The target is the UPF0235 protein CMM34_02540 from a Rhodospirillaceae bacterium: MKNRPFTPIRDGILLDVRATANSSRVGLFGIYVDDHSNRSLRIAVQAPATKGDANKAIIKQLSKICGVPPSRITLIVGGTSRNKHFQVVGDPIALTQAFNLAVSSEFAIAERVAE

The starting design is a 94-residue minibinder: EEEEEGEEGTEEGDRRYSRKMRRVKRVFYRVRRAFRAEGITSAEAVEEMRDKKVKELTAKELRKEGFKNEKDIKNAVIYIGHQFAREALEEAEQ

Structure prediction before any mutation:
Amino acid sequence: MKNRPFTPIRDGILLDVRATANSSRVGLFGIYVDDHSNRSLRIAVQAPATKGDANKAIIKQLSKICGVPPSRITLIVGGTSRNKHFQVVGDPIALTQAFNLAVSSEFAIAERVAE
Amino acid sequence: EEEEEGEEGTEEGDRRYSRKMRRVKRVFYRVRRAFRAEGITSAEAVEEMRDKKVKELTAKELRKEGFKNEKDIKNAVIYIGHQFAREALEEAEQ
């Protein structure tokens, strides 16, 4: 994949998310590609889109995926948008590997359906 | 206290995000132009953006673009620094 929804940085990763609140679906469910070919993780949560509830739920889902506590995950841009950018503190190699595995599993499913 | 309040993931929120990000992008390119004028590459800019004086200059540019909320400014500075990291990775993949 040419662009990934995560970027290793010195103390962790920058993570790009396209969020869906009030969903019966929970967790990572695909990749969103915008008009400029930027890629984001599609994350769904059941929590309502009210005053941080969805954002907190998204952080919990990201925490599960990459194995770091929610306190290591900070929403830096997009609090009221479906487009959100998170900073995750941790080992960049381990974090990248965790998200690569999650994306590869979801991407493989999507490729098979698109056949 | 939480200046970016409201529903999380609304169409209005997306429009605000788009307007904000257009302004952030303009600041990013001004900062990048300044770095390039000094011979600083995108990879070196990643480290430069950790410096307090560089952060303060970037924040000043964001205020010129109409940013008023200090938390938004701080987060936009962080985001701009990450864009240099993204750019450096793209250049390395050439």

The binder's helices lie against target strands bearing Ile9, Leu14, Ile76 and His85. Its N-terminal loop reaches the target's Ala49–Asn55 stretch and the loop around Thr80. Structures and binding changes alike are computed rather than measured, reflecting how a prediction rates each variant's interface. Every mutation is made in the binder, starting from the incumbent, the best design so far.

Q: Loop residue Glu4 grazes target Thr80. What happens with arginine in place of Glu4?

A: Predicted affinity is about the same, and the incumbent stays. Arg4 finds no steady partner, suggesting that charge matters little here.

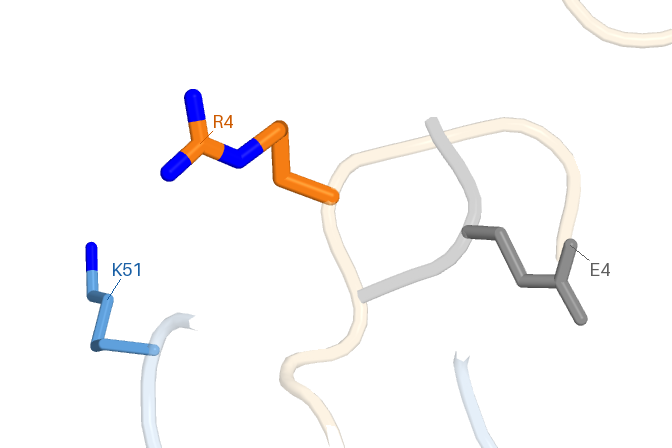
Arginine (orange) in place of Glu4 (gray) near target Lys51 (blue), with the old binder overlaid on the new pose. These views use one predicted model apiece and draw its polar contacts as dashes; the text counts only contacts that most of the models share.

Q: In helix 1, Asp14 hydrogen-bonds to target Ser81 and the backbone of target Arg82, also packing and forming a salt bridge with that arginine. What about tryptophan in place of Asp14?

A: The variant comes out far behind in the prediction, with no reliable binding geometry. A bulky, neutral ring probably cannot replace the carboxylate's polar interactions.

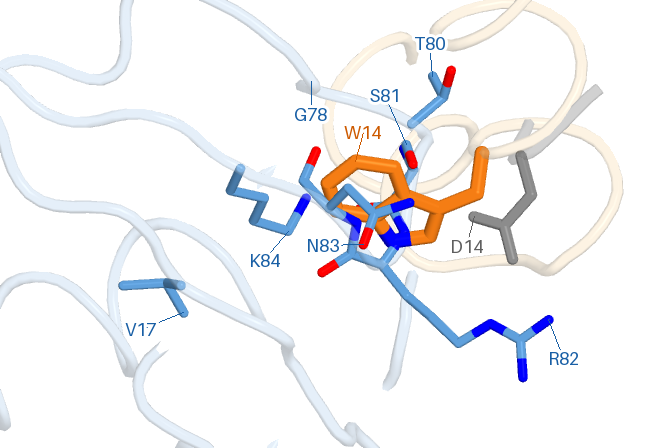
Tryptophan in place of Asp14, overlaid on the earlier pose near target Ser81 and Arg82.

Q: Loop residue Gly9 shares a backbone hydrogen bond with target Thr80, while Val24 in helix 1 has no steady target contact. How do methionine in place of Gly9 and isoleucine in place of Val24 fare?

A: Predicted affinity is much higher, and both are carried forward. Met9 trades the hydrogen bond for packing against target Ala19, Thr20, Ala21, Ala49, Ser81, Arg82 and Lys84, and binder Glu8 gains hydrogen bonds. Ile24 stays off the interface. Methionine plausibly fills a hollow, though neither mutation is tested alone.

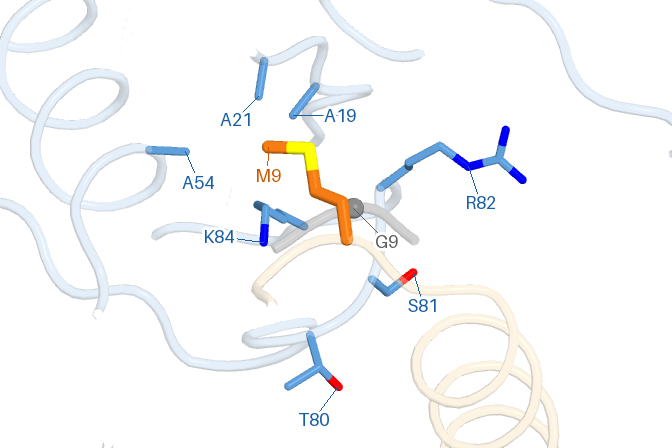
Methionine in place of Gly9, among target Ala19, Ala21, Arg82 and Lys84.

Q: Loop residue Glu8 hydrogen-bonds to the target backbone at Thr50 and Gly52 through Asn55. Glu47 in helix 2 pairs with target Arg10. What follows from alanine in place of Glu8 and glycine in place of Glu47?

A: The pair is predicted to destabilize the complex. Ala8 keeps only a backbone bond to target Ala49 and packing with target Thr50, and Gly47 loses the salt bridge. Either loss could be responsible.

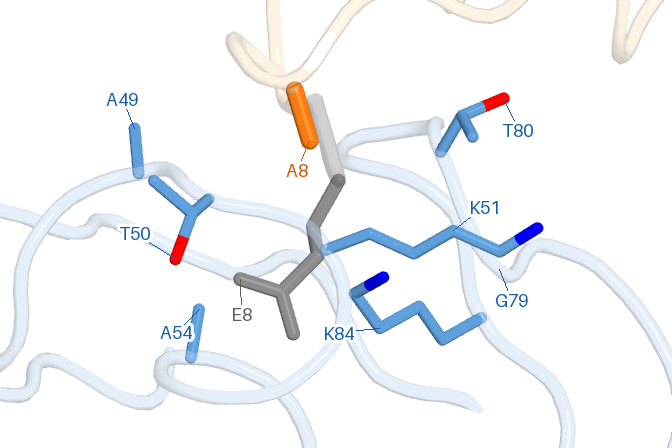
Alanine in place of Glu8, near target Ala49, Thr50 and Ala54.

Q: Asp14 still holds target Ser81 and Arg82. What does serine in place of Asp14 do?

A: Predicted affinity is much lower. Ser14 merely brushes target Thr80, and binder Glu8 loses some contacts. With small and large replacements both faring poorly, aspartate's charge and shape appear important.

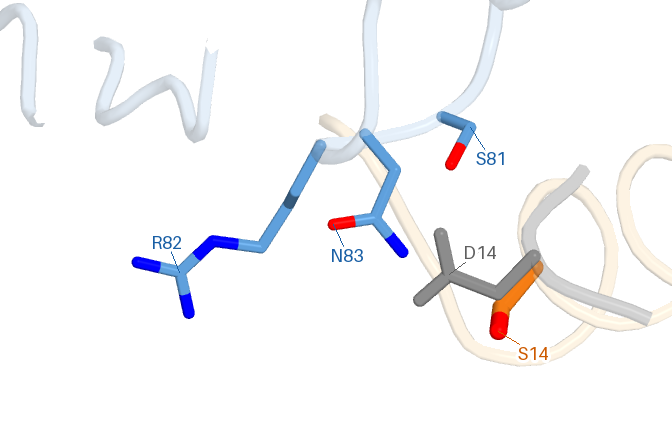
Serine in place of Asp14, beside target Ser81, Arg82 and Asn83.

Q: Glu8 engages the target's Ala49–Asn55 stretch, and His82 in helix 4 rests against target Ile9, Ile13 and Leu14. What about serine in place of Glu8 with methionine in place of His82?

A: This variant falls far behind in the prediction. Met82 still packs, against target Ile9, Leu14 and Gln87, but Ser8 reaches only target Ala49 and Lys51. The lost glutamate network is the likelier cause, although the effects are not separated.

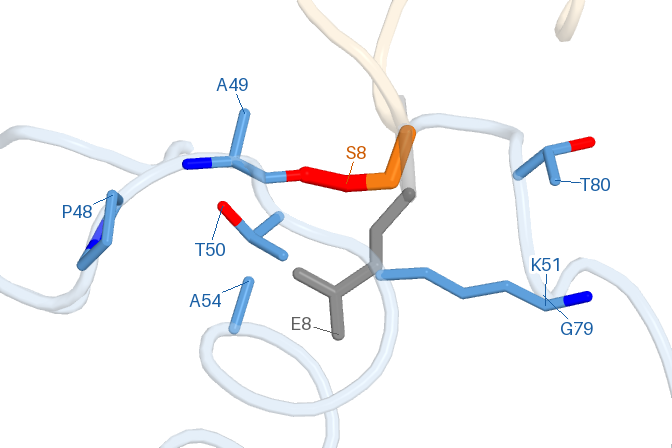
Serine in place of Glu8, near target Ala49 and Lys51.

Q: Gly81 in helix 4 has no lasting target contact. How does lysine in place of Gly81 fare?

A: It comes out ahead in the prediction and joins the incumbent. Lys81 only skims target Ile9, so contacts explain little. Replacing a flexible glycine may steady the helix.

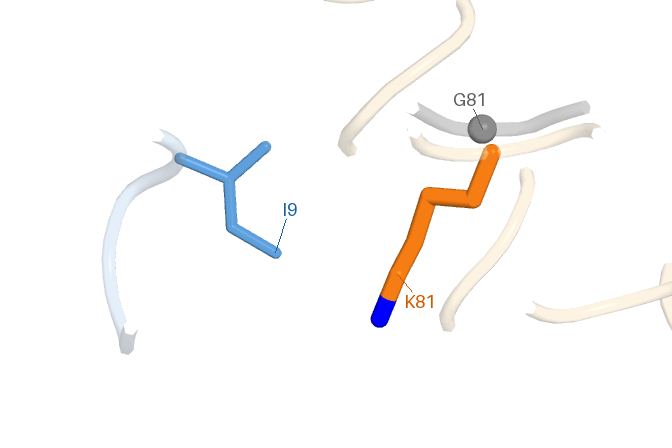
Lysine in place of Gly81, near target Ile9.

Q: Arg86 in helix 4 hydrogen-bonds to target Thr7 and forms a salt bridge with target Asp16. What happens with leucine in place of Arg86?

A: Predicted affinity is lower. Leu86 touches the threonine but makes neither polar interaction, and binder Arg50 lets go of target Arg10 and Asp11. The new packing probably cannot repay these losses.

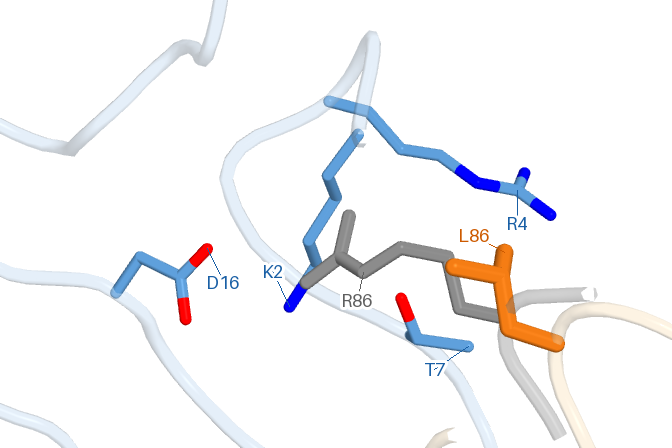
Leucine in place of Arg86, near target Thr7 and Asp16.

Q: Asn75 in helix 4 lies against target Ile76. What about valine in place of Asn75?

A: The mutation is predicted to destabilize the complex. Val75 keeps that contact, while elsewhere some packing is gained and binder Glu47 and Arg50 lose target Arg10. A shift in the binder's seating may be responsible.

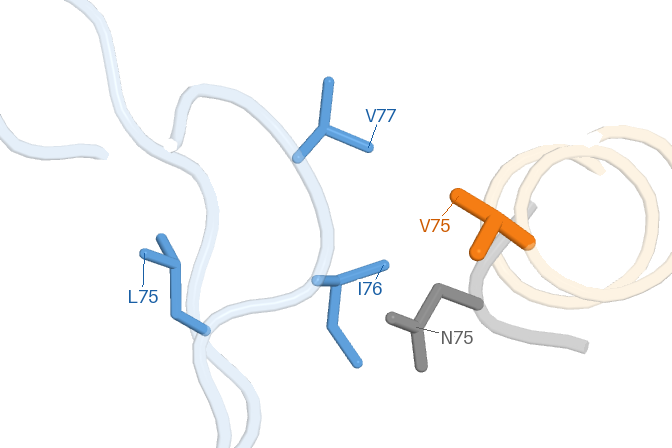
Valine in place of Asn75, beside target Leu75, Ile76 and Val77.

Q: Glu8 bonds to the target's Ala49–Asn55 stretch, and Asp14 to its Ser81 and Arg82. What results from serine in place of Glu8 plus tryptophan in place of Asp14?

A: Predicted affinity is far lower, and the binder cannot be placed with confidence. Trp14 alone did the same earlier, so this says little about Ser8.

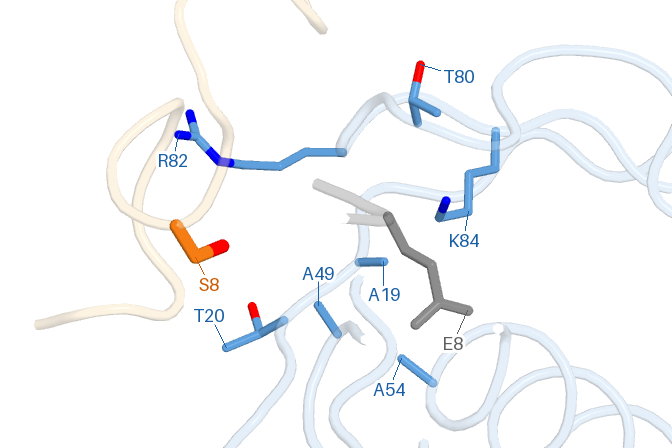
Serine in place of Glu8, overlaid on the earlier pose near target Ala49, Ala54 and Lys84.

Q: Ile78 in helix 4 contacts target Ile76 and Gln87. What does leucine in place of Ile78 do?

A: It comes out far behind in the prediction. Leu78 touches the same residues, so the contacts leave this drop unexplained.

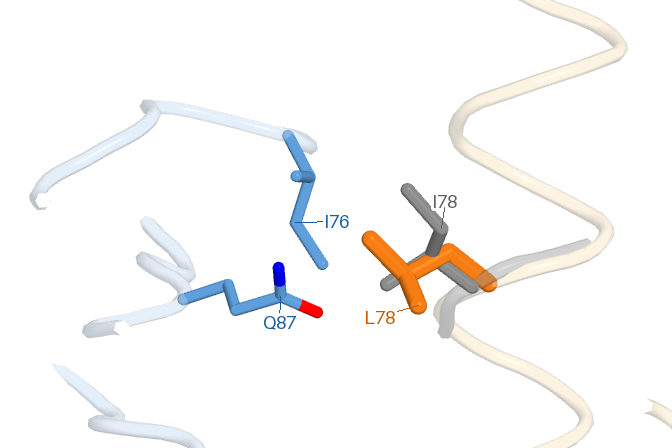
Leucine in place of Ile78, beside target Ile76 and Gln87.

Q: Loop residue Glu2 has no steady target partner. How does glutamine in place of Glu2 fare?

A: The prediction is essentially level, and the incumbent stands. Gln2 just brushes target Asn22, and contacts shuffle around binder Glu8 and Met9. This charge seems dispensable.

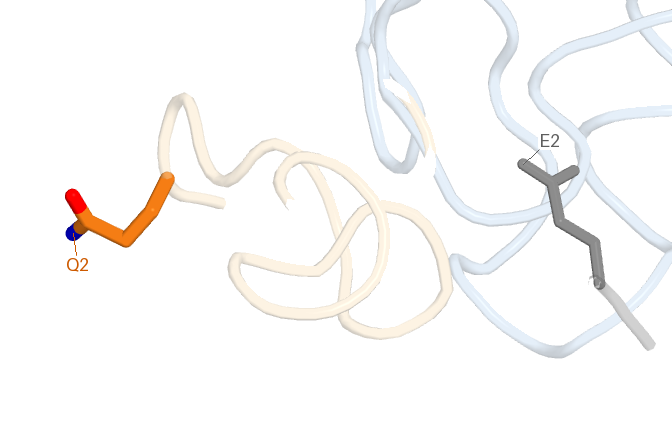
Glutamine in place of Glu2, with the old binder overlaid on the new pose and no target residue close enough to draw.

Q: Glu93, at the end of helix 4, touches target Met1. What about phenylalanine in place of Glu93?

A: Predicted affinity is lower. Phe93 finds no steady contact, and binder Glu47 and Arg50 lose target Arg10. The ring may simply be left exposed to solvent.

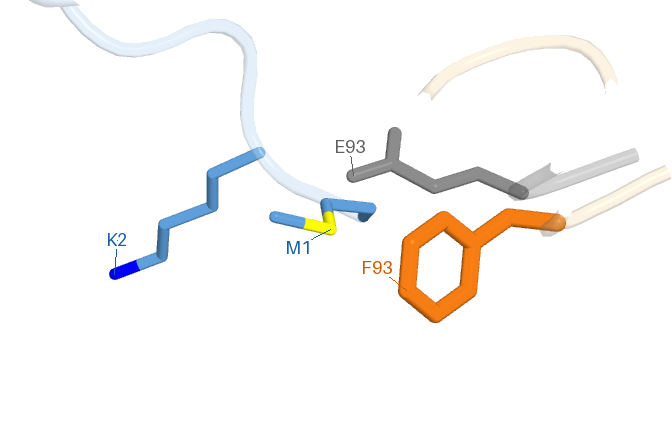
Phenylalanine in place of Glu93, near target Met1 and Lys2.

Q: His82 sits against target Ile9, Ile13 and Leu14. What happens with phenylalanine in place of His82?

A: It is predicted to stabilize the complex and is carried forward. Phe82 keeps those partners and adds target Thr7 and Gln87, although binder Ile78 and Arg86 each lose an interaction. A nonpolar ring probably suits this largely hydrophobic patch better. The earlier methionine, paired with Ser8, offers no clean comparison.

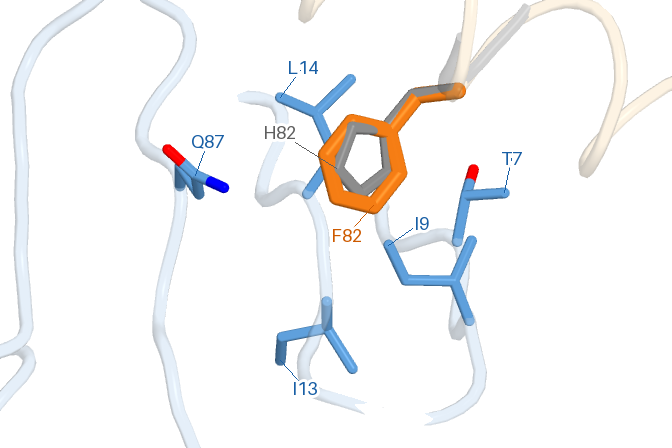
Phenylalanine in place of His82, among target Thr7, Ile9, Ile13, Leu14 and Gln87.

Q: Ala85 in helix 4 lightly touches target Thr7, Pro8 and Ile9. What does isoleucine in place of Ala85 do?

A: The variant lands far behind in the prediction. Ile85 packs against target Thr7 and Ile9, but binder Ile78 loses target Ile76, and binder Arg50 loses its salt bridge to target Asp11. The added bulk may wedge the helix away.

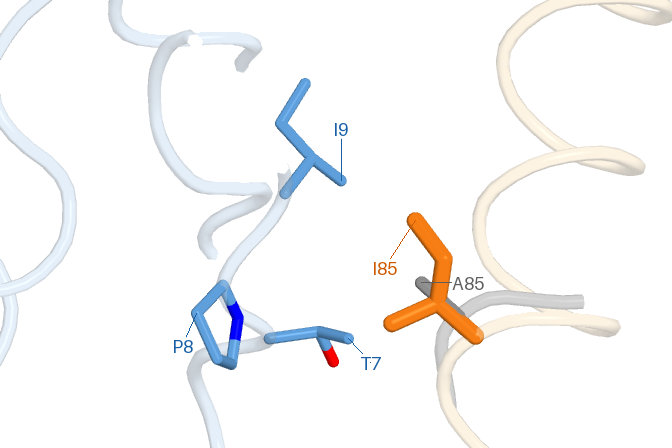
Isoleucine in place of Ala85, beside target Thr7, Pro8 and Ile9.

Q: In the current incumbent, Glu4 grazes target Thr80. How does arginine in place of Glu4 fare in this setting?

A: Again predicted affinity hardly moves, and the mutation is not kept. Arg4 makes no lasting contact, consistent with a peripheral position.

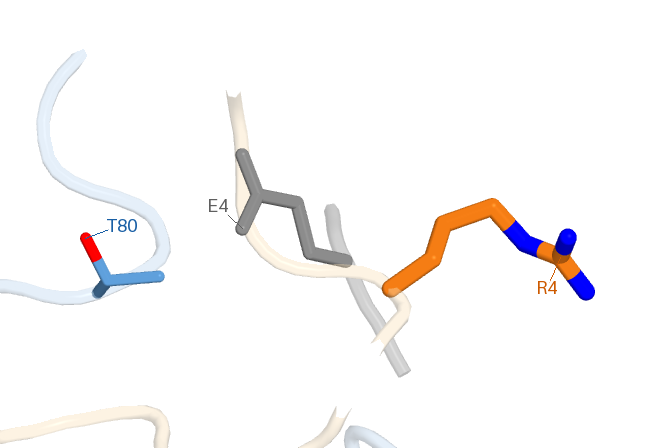
Arginine in place of Glu4, near target Thr80.

The best design overall carries Met9, Ile24, Lys81 and Phe82, with a confidently modelled interface and much higher predicted affinity than the start: EEEEEGEEMTEEGDRRYSRKMRRIKRVFYRVRRAFRAEGITSAEAVEEMRDKKVKELTAKELRKEGFKNEKDIKNAVIYIKFQFAREALEEAEQ

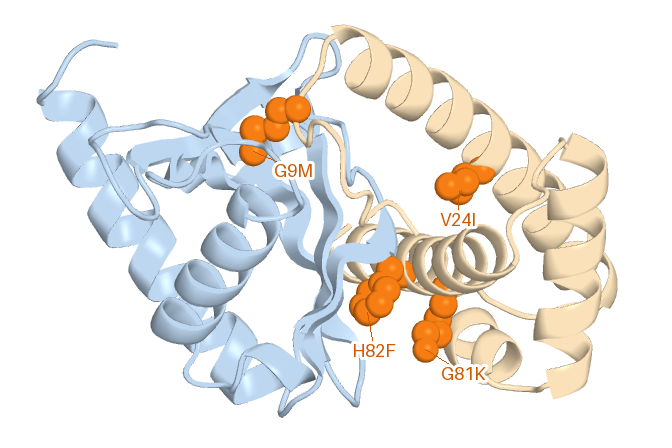
The final complex, with the target pale blue, the binder pale orange and side chains that differ from the start as orange spheres.

The predictions favor a binder with two acidic anchors. Asp14 meets target Ser81 and Arg82, while Glu8, changed only alongside other residues, reaches the target backbone around Gly52–Asn55. They also favor nonpolar packing from Met9, introduced together with Ile24, near target Ala19–Ala21, and from Phe82 over target Ile9 and Leu14. Binder Tyr17 and Tyr79 cover target Val77 and His85, but are untested.

Along helix 4, the predictions prefer lysine to glycine at position 81, a small side chain at 85, and keeping Asn75, Ile78, Arg86 and Glu93. They disfavor removing the acidic anchors or adding hydrophobic residues indiscriminately, especially where these cost a salt bridge or may crowd a close fit.